The target, a cysteine-rich CPCC domain-containing protein from Stappiaceae, presents a chemically mixed site. Its helices and neighboring loops set charged side chains beside hydrophobic ones, so a binder must cover nonpolar surface without stranding polar groups. The binder here is a nanobody, whose main recognition loops are called CDR1, CDR2 and CDR3.

Target sequence: MNRQTACKCCGYNTIGPEGDDSYEICPVCFWEADPVQNANPEFAGGANVPSPDEARRTFSAIGACEPRFLEQVRMPHFTEFPENN

Starting nanobody: QVQLVESGGGPVEAGGSLRLSCAASGRTDDILAMAWFRQAPGKEREFLSVLLLDTDFTSIADSVKGRFTMSRDPAKITVYLQMNGLKPEDTAVYYCAAKVNVGPGVIRDADAVDDWGQGTQVTVSS

All structures and binding effects here are model predictions, not experimental findings. Residues are numbered sequentially along each chain, not by an antibody scheme. Every mutation is in the nanobody, and each candidate is compared with the parent sequence, the best design up to that point.

## Candidate 1

Problem: What happens to binding with valine 50 to phenylalanine, leucine 52 to isoleucine and glycine 105 to threonine?

Solution: It likely goes down. In the parent, Val50 and Leu52 of CDR2 rest against target Ile62, while Gly105 of CDR3 grazes target Ser60. The candidate has no reliable pose. Crowding around Ile62 is plausible, but no single mutation can be blamed.

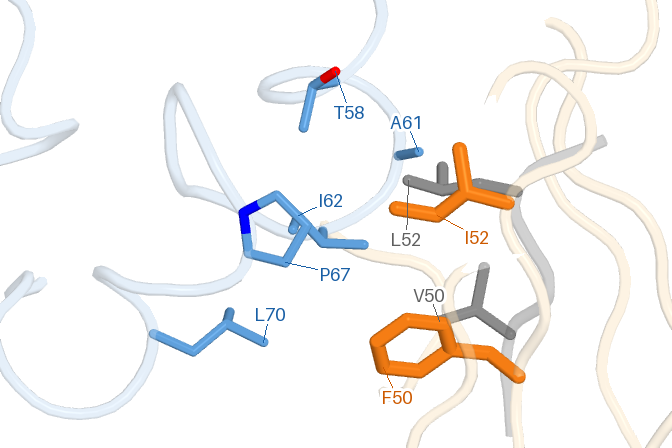
Leucine 52 to isoleucine and valine 50 to phenylalanine near target Ala61, Ile62 and Pro67, with old side chains gray, new ones orange and target residues blue. These views use one predicted model apiece and draw its polar contacts as dashes; the discussion ignores those that don't recur across predictions.

## Candidate 2

Problem: True or false: valine 102 to tyrosine with isoleucine 107 to serine strengthens binding.

Solution: False; predicted binding is essentially unchanged. In CDR3, Tyr102 lies against target Arg56 and Arg57, as valine does. Ser107 trades packing on target Ala61 for hydrogen bonds to its backbone. Gains and losses may cancel, and the parent stays.

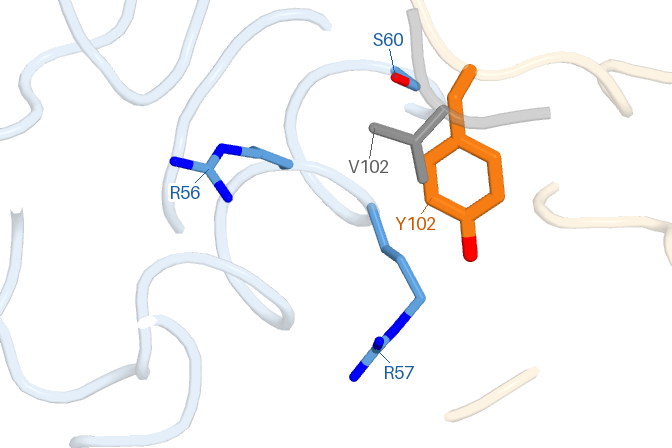
Valine 102 to tyrosine beside target Arg56, Arg57 and Ser60.

## Candidate 3

Problem: Does leucine 32 to methionine give better affinity than the parent sequence has?

Solution: No, predicted affinity is poorer. Leu32 of CDR1 leans on target Arg57, whose side chain has a nonpolar stem. With methionine, the model cannot place the nanobody confidently. Leucine's compact, branched shape may suit this spot better.

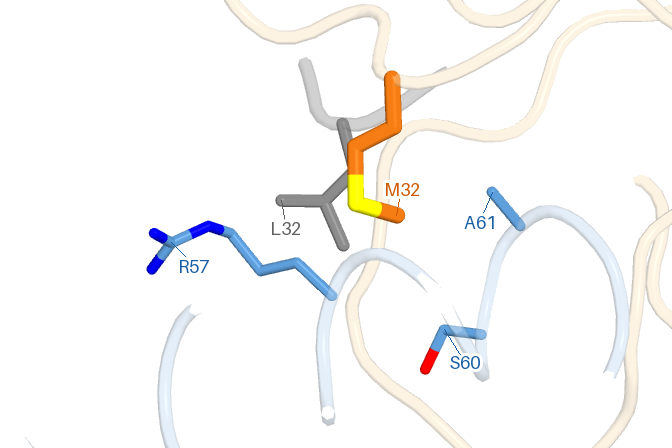
Leucine 32 to methionine near target Arg57, Ser60 and Ala61.

## Candidate 4

Problem: How does binding respond to alanine 33 to threonine?

Solution: It likely falls. Ala33 of CDR1 touches target Ala61, and threonine leaves the pose uncertain. Two alanines in contact suggest a close fit with little room for a branched side chain.

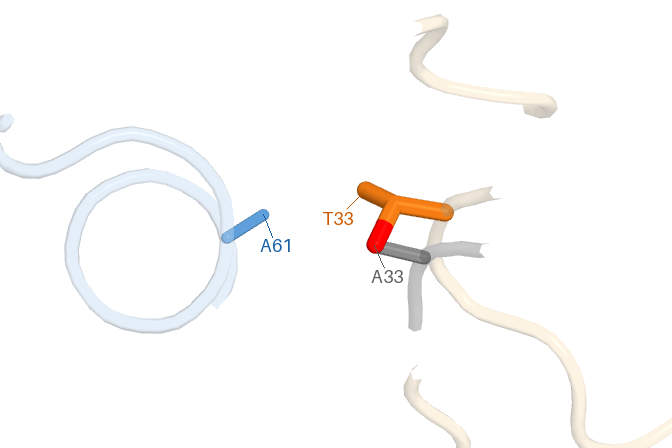
Alanine 33 to threonine beside target Ala61.

## Candidate 5

Problem: True or false: combining leucine 32 to aspartate, leucine 52 to tryptophan and glycine 105 to glutamine strengthens binding.

Solution: False; predicted binding weakens. The parent's leucines cover target Arg57 and Ile62, and Gly105 skims target Ser60. No dependable pose emerges for the candidate, so the effects of added charge and bulk cannot be separated.

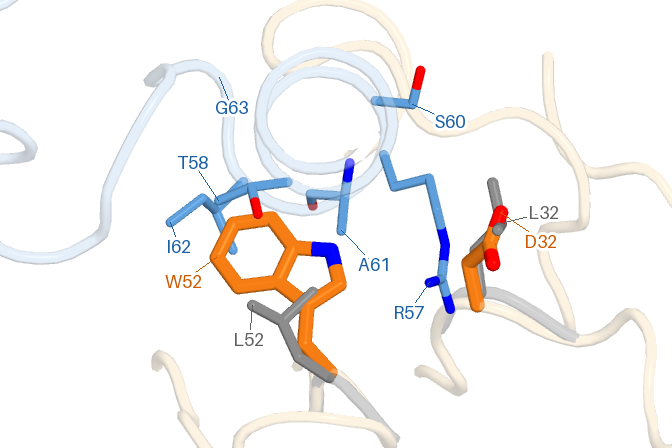
Leucine 52 to tryptophan and leucine 32 to aspartate, overlaid on the parent's pose near target Arg57 and Ile62.

## Candidate 6

Problem: Does valine 106 to proline improve affinity?

Solution: Yes, predicted affinity is better. Val106 of CDR3 contacts target Phe59, Ile62 and Gly63, whereas proline keeps only Gly63 in this model. The contacts do not explain the gain; a more favorable loop shape is one possibility. Pro106 joins the parent sequence.

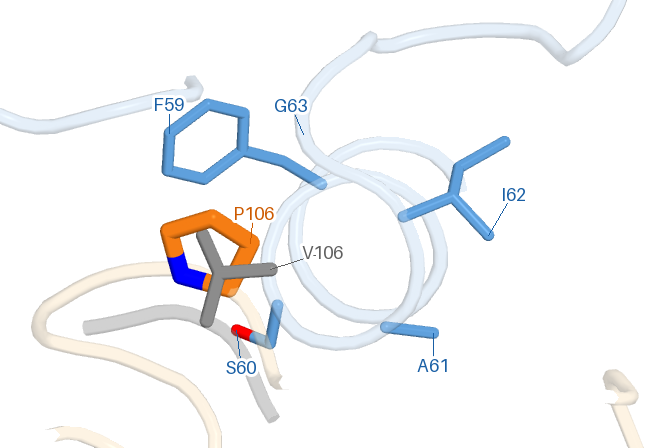
Valine 106 to proline near target Phe59, Ile62 and Gly63.

## Candidate 7

Problem: What happens to binding with valine 102 to tyrosine alone?

Solution: It likely goes down. Val102 sits against target Arg56, and tyrosine yields no trustworthy pose. Candidate 2 tolerates this ring alongside Ser107 and Val106, so its effect may depend on the rest of the loop.

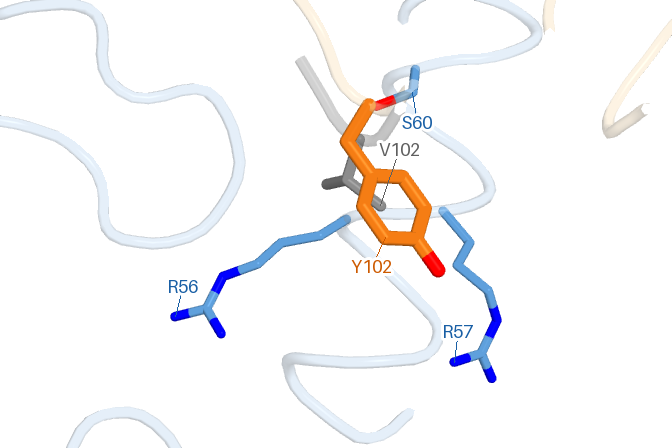
Valine 102 to tyrosine near target Arg56, Arg57 and Ser60.

## Candidate 8

Problem: True or false: proline 106 to threonine strengthens binding.

Solution: False; computed binding is about the same. Threonine keeps the contact with target Gly63 and also reaches target Phe59. Proline's rigid ring therefore seems dispensable, though Pro106 remains in the parent.

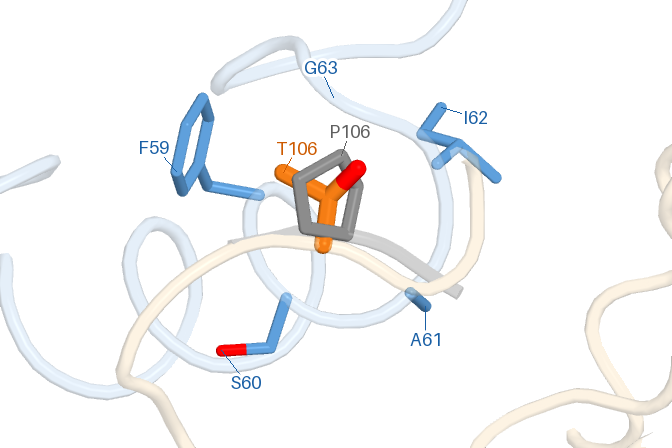
Proline 106 to threonine near target Phe59 and Gly63.

## Candidate 9

Problem: Does isoleucine 107 to methionine give better affinity than the parent has?

Solution: Yes, better affinity is predicted. Both residues form a backbone-to-backbone hydrogen bond with target Ser60, but methionine also settles against target Ala61. Its flexible chain probably reaches surface that isoleucine misses in this parent. Met107 is carried forward.

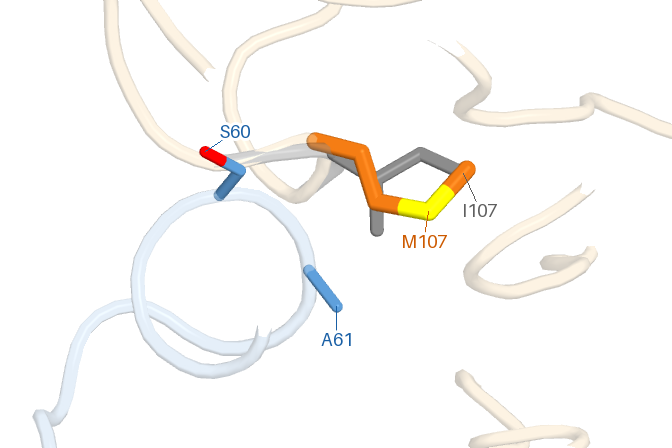
Isoleucine 107 to methionine beside target Ser60 and Ala61.

## Candidate 10

Problem: What does valine 102 to tryptophan do to binding?

Solution: It likely drops sharply. Valine spans target Arg56 and Arg57, while tryptophan keeps only Arg57. Nearby, Pro106 shifts from target Phe59 to Ile62, and Met107 gains a backbone hydrogen bond with target Ala61. The large ring appears to push the loop out of its preferred position.

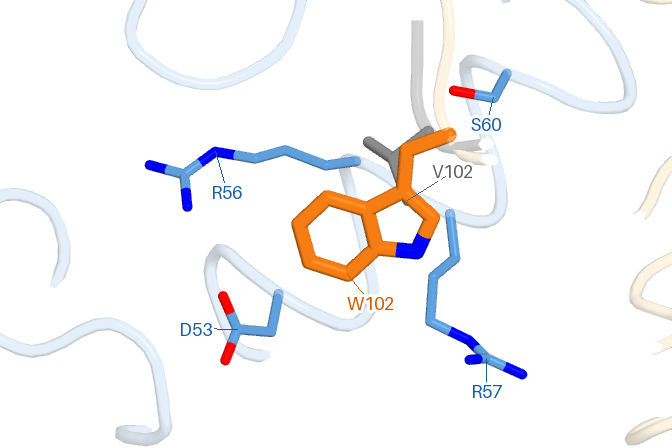
Valine 102 to tryptophan near target Arg56, Arg57 and Ser60.

## Candidate 11

Problem: True or false: alanine 33 to glycine, asparagine 101 to threonine and proline 104 to arginine together strengthen binding.

Solution: True, predicted binding improves. Gly33 eases away from target Ala61, position 101 still only brushes target Ser60, and neither residue at 104 makes a lasting contact. Elsewhere, Leu52 moves from target Ile62 to Thr58, and Met107 adds a backbone hydrogen bond with target Ala61. The gain may be indirect, and all three mutations are kept without individual credit.

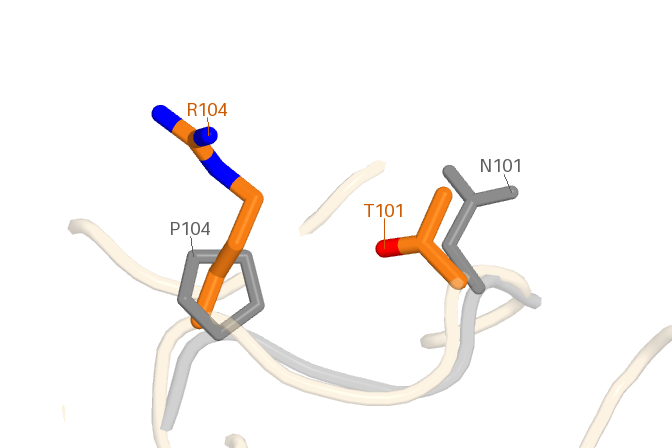
Proline 104 to arginine and asparagine 101 to threonine, with no target residue close enough to draw.

## Candidate 12

Problem: Does affinity improve with lysine 99 to leucine, proline 106 to phenylalanine and methionine 107 to isoleucine?

Solution: No, predicted affinity is far poorer. In the parent, Lys99 of CDR3 rests on target Ser60, Pro106 covers target Phe59 and Gly63, and Met107 bonds to the backbone of both Ser60 and Ala61. Changing all three leaves no credible pose, perhaps because they jointly seat the loop.

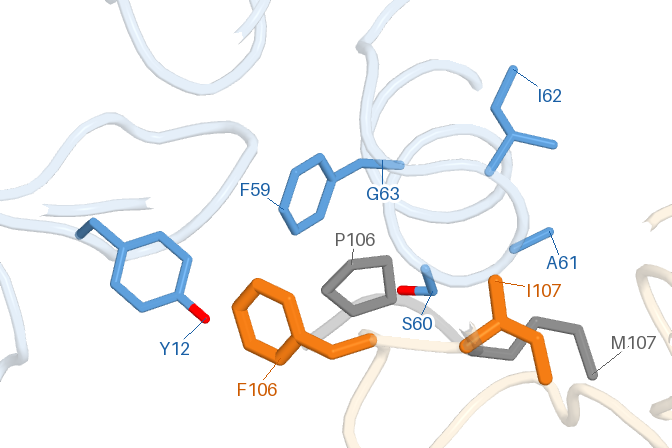
Proline 106 to phenylalanine and methionine 107 to isoleucine, overlaid on the parent's pose near target Phe59, Ser60 and Ala61.

## Candidate 13

Problem: What happens to binding with leucine 32 to tryptophan and arginine 108 to glutamate?

Solution: It likely goes down steeply. Trp32 still meets target Arg57, but Glu108 in CDR3 loses the arginine's hydrogen bond to the backbone of target Ile62. Arginine can donate to a carbonyl, which charged glutamate cannot. Met107 also loses its bond to target Ser60, while Leu52 and Pro106 shift onto Ile62. Either mutation could be responsible.

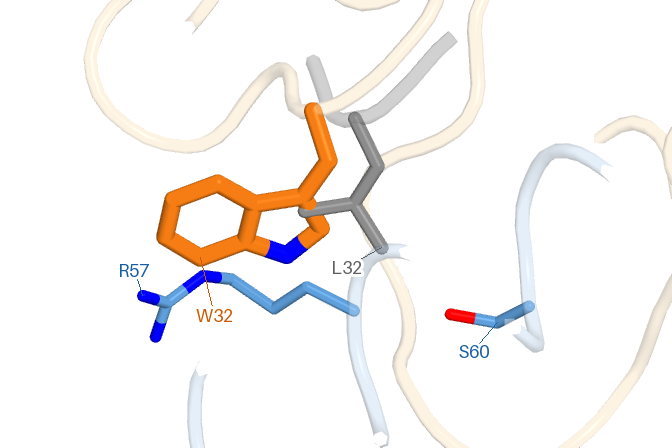
Leucine 32 to tryptophan beside target Arg57 and Ser60.

## Candidate 14

Problem: True or false: aspartate 54 to serine with glycine 105 to lysine strengthens binding.

Solution: True, modelled binding improves. Position 54 in CDR2 has no lasting contact either way, and Lys105, like glycine, only skims target Tyr12 and Ser60. Their influence seems indirect: Arg104 now lies against Tyr12 and forms a backbone hydrogen bond with it, while Val102 gains target Arg57. Both mutations enter the parent sequence.

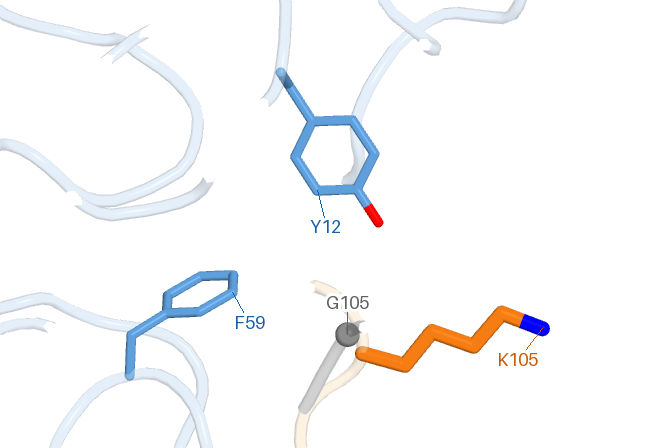
Glycine 105 to lysine near target Tyr12 and Phe59.

## Candidate 15

Problem: Does phenylalanine 57 to leucine with arginine 104 to phenylalanine give better affinity?

Solution: No, far poorer affinity is predicted. The nanobody's Phe57, in CDR2, covers target Ile62, Pro67 and Leu70; leucine reaches only Pro67. Arg104 contacts target Gly11, Tyr12 and Pro82 and forms a salt bridge with target Glu83. Phe104 touches target Cys10 and Gly11 and keeps the backbone bond to Tyr12, but cannot pair with a charge. Lost hydrophobic cover and the lost salt bridge may both matter.

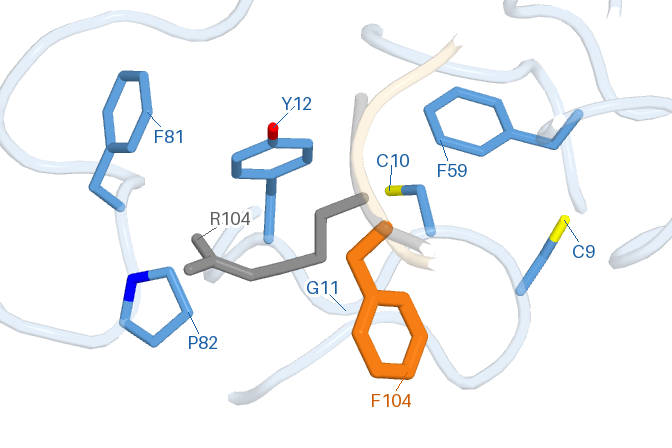
Arginine 104 to phenylalanine near target Cys10, Gly11, Tyr12 and Pro82.

## Candidate 16

Problem: How does binding change with leucine 52 to phenylalanine?

Solution: It likely falls a long way. Leucine contacts target Thr58 and Pro67. Phenylalanine gives up Pro67 and spreads over target Arg57, Thr58, Ala61 and Ile62, while Met107 loses its backbone bond to Ala61. The ring may act as a wedge, so touching more residues need not mean fitting better.

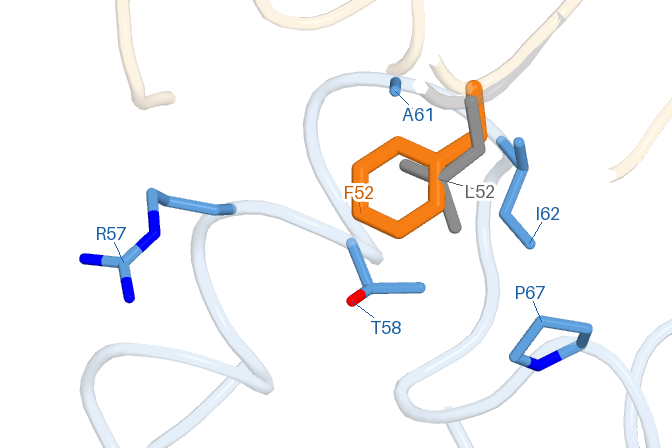
Leucine 52 to phenylalanine among target Arg57, Thr58, Ala61, Ile62 and Pro67.

## Candidate 17

Problem: True or false: leucine 32 to aspartate, lysine 99 to glycine and valine 102 to alanine together strengthen binding.

Solution: False; predicted binding is much weaker. Asp32 stays against target Arg57 but forms no salt bridge. Gly99 loses target Ser60, Ala102 gives up valine's packing on target Arg56 and Arg57, and Gly103 loses its backbone hydrogen bond to Ser60. Together, the smaller side chains probably leave this helix poorly covered.

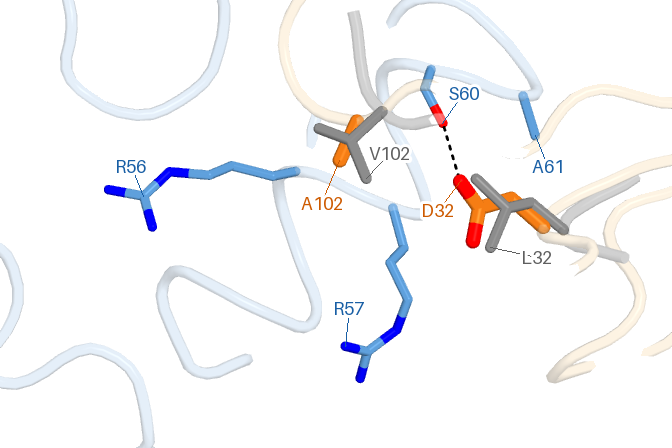
Leucine 32 to aspartate and valine 102 to alanine near target Arg56, Arg57 and Ser60.

## What the predictions favor

Candidate 14 is the best design overall, with a confidently modelled interface and far better predicted binding than the start. It carries Gly33, Ser54, Thr101, Arg104, Lys105, Pro106 and Met107.

Final nanobody: QVQLVESGGGPVEAGGSLRLSCAASGRTDDILGMAWFRQAPGKEREFLSVLLLSTDFTSIADSVKGRFTMSRDPAKITVYLQMNGLKPEDTAVYYCAAKVTVGRKPMRDADAVDDWGQGTQVTVSS

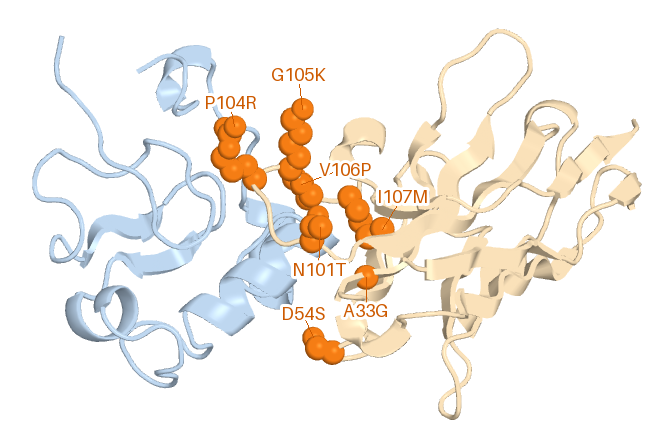
The final complex, with the target pale blue, the nanobody pale orange and side chains that differ from the start as orange spheres.

The predictions favor moderately sized nonpolar side chains along the target's helix: Leu32 and Val102 on its arginines, Val50 on Ile62, Leu52 on Thr58 and Pro67, and Met107 on Ala61. The nanobody's Phe57 supplies an aromatic cover for target Ile62, Pro67 and Leu70. Position 33 appears best kept small, and position 106 accepts proline or threonine beside target Phe59 and Gly63.

Polar contacts complete the interface. The backbones of Gly103 and Met107 bond to target Ser60, and Met107 also to Ala61. Lys99 rests on Ser60, Arg108 bonds to the backbone of target Ile62, and Arg104 reaches target Tyr12 and Glu83. Keeping these long, basic side chains looks prudent, although each is replaced only in combination with other mutations.

The clearest single changes to avoid are large rings at 52 and 102, methionine at 32 and threonine at 33. The models favor a snug fit that preserves backbone hydrogen bonds over added bulk.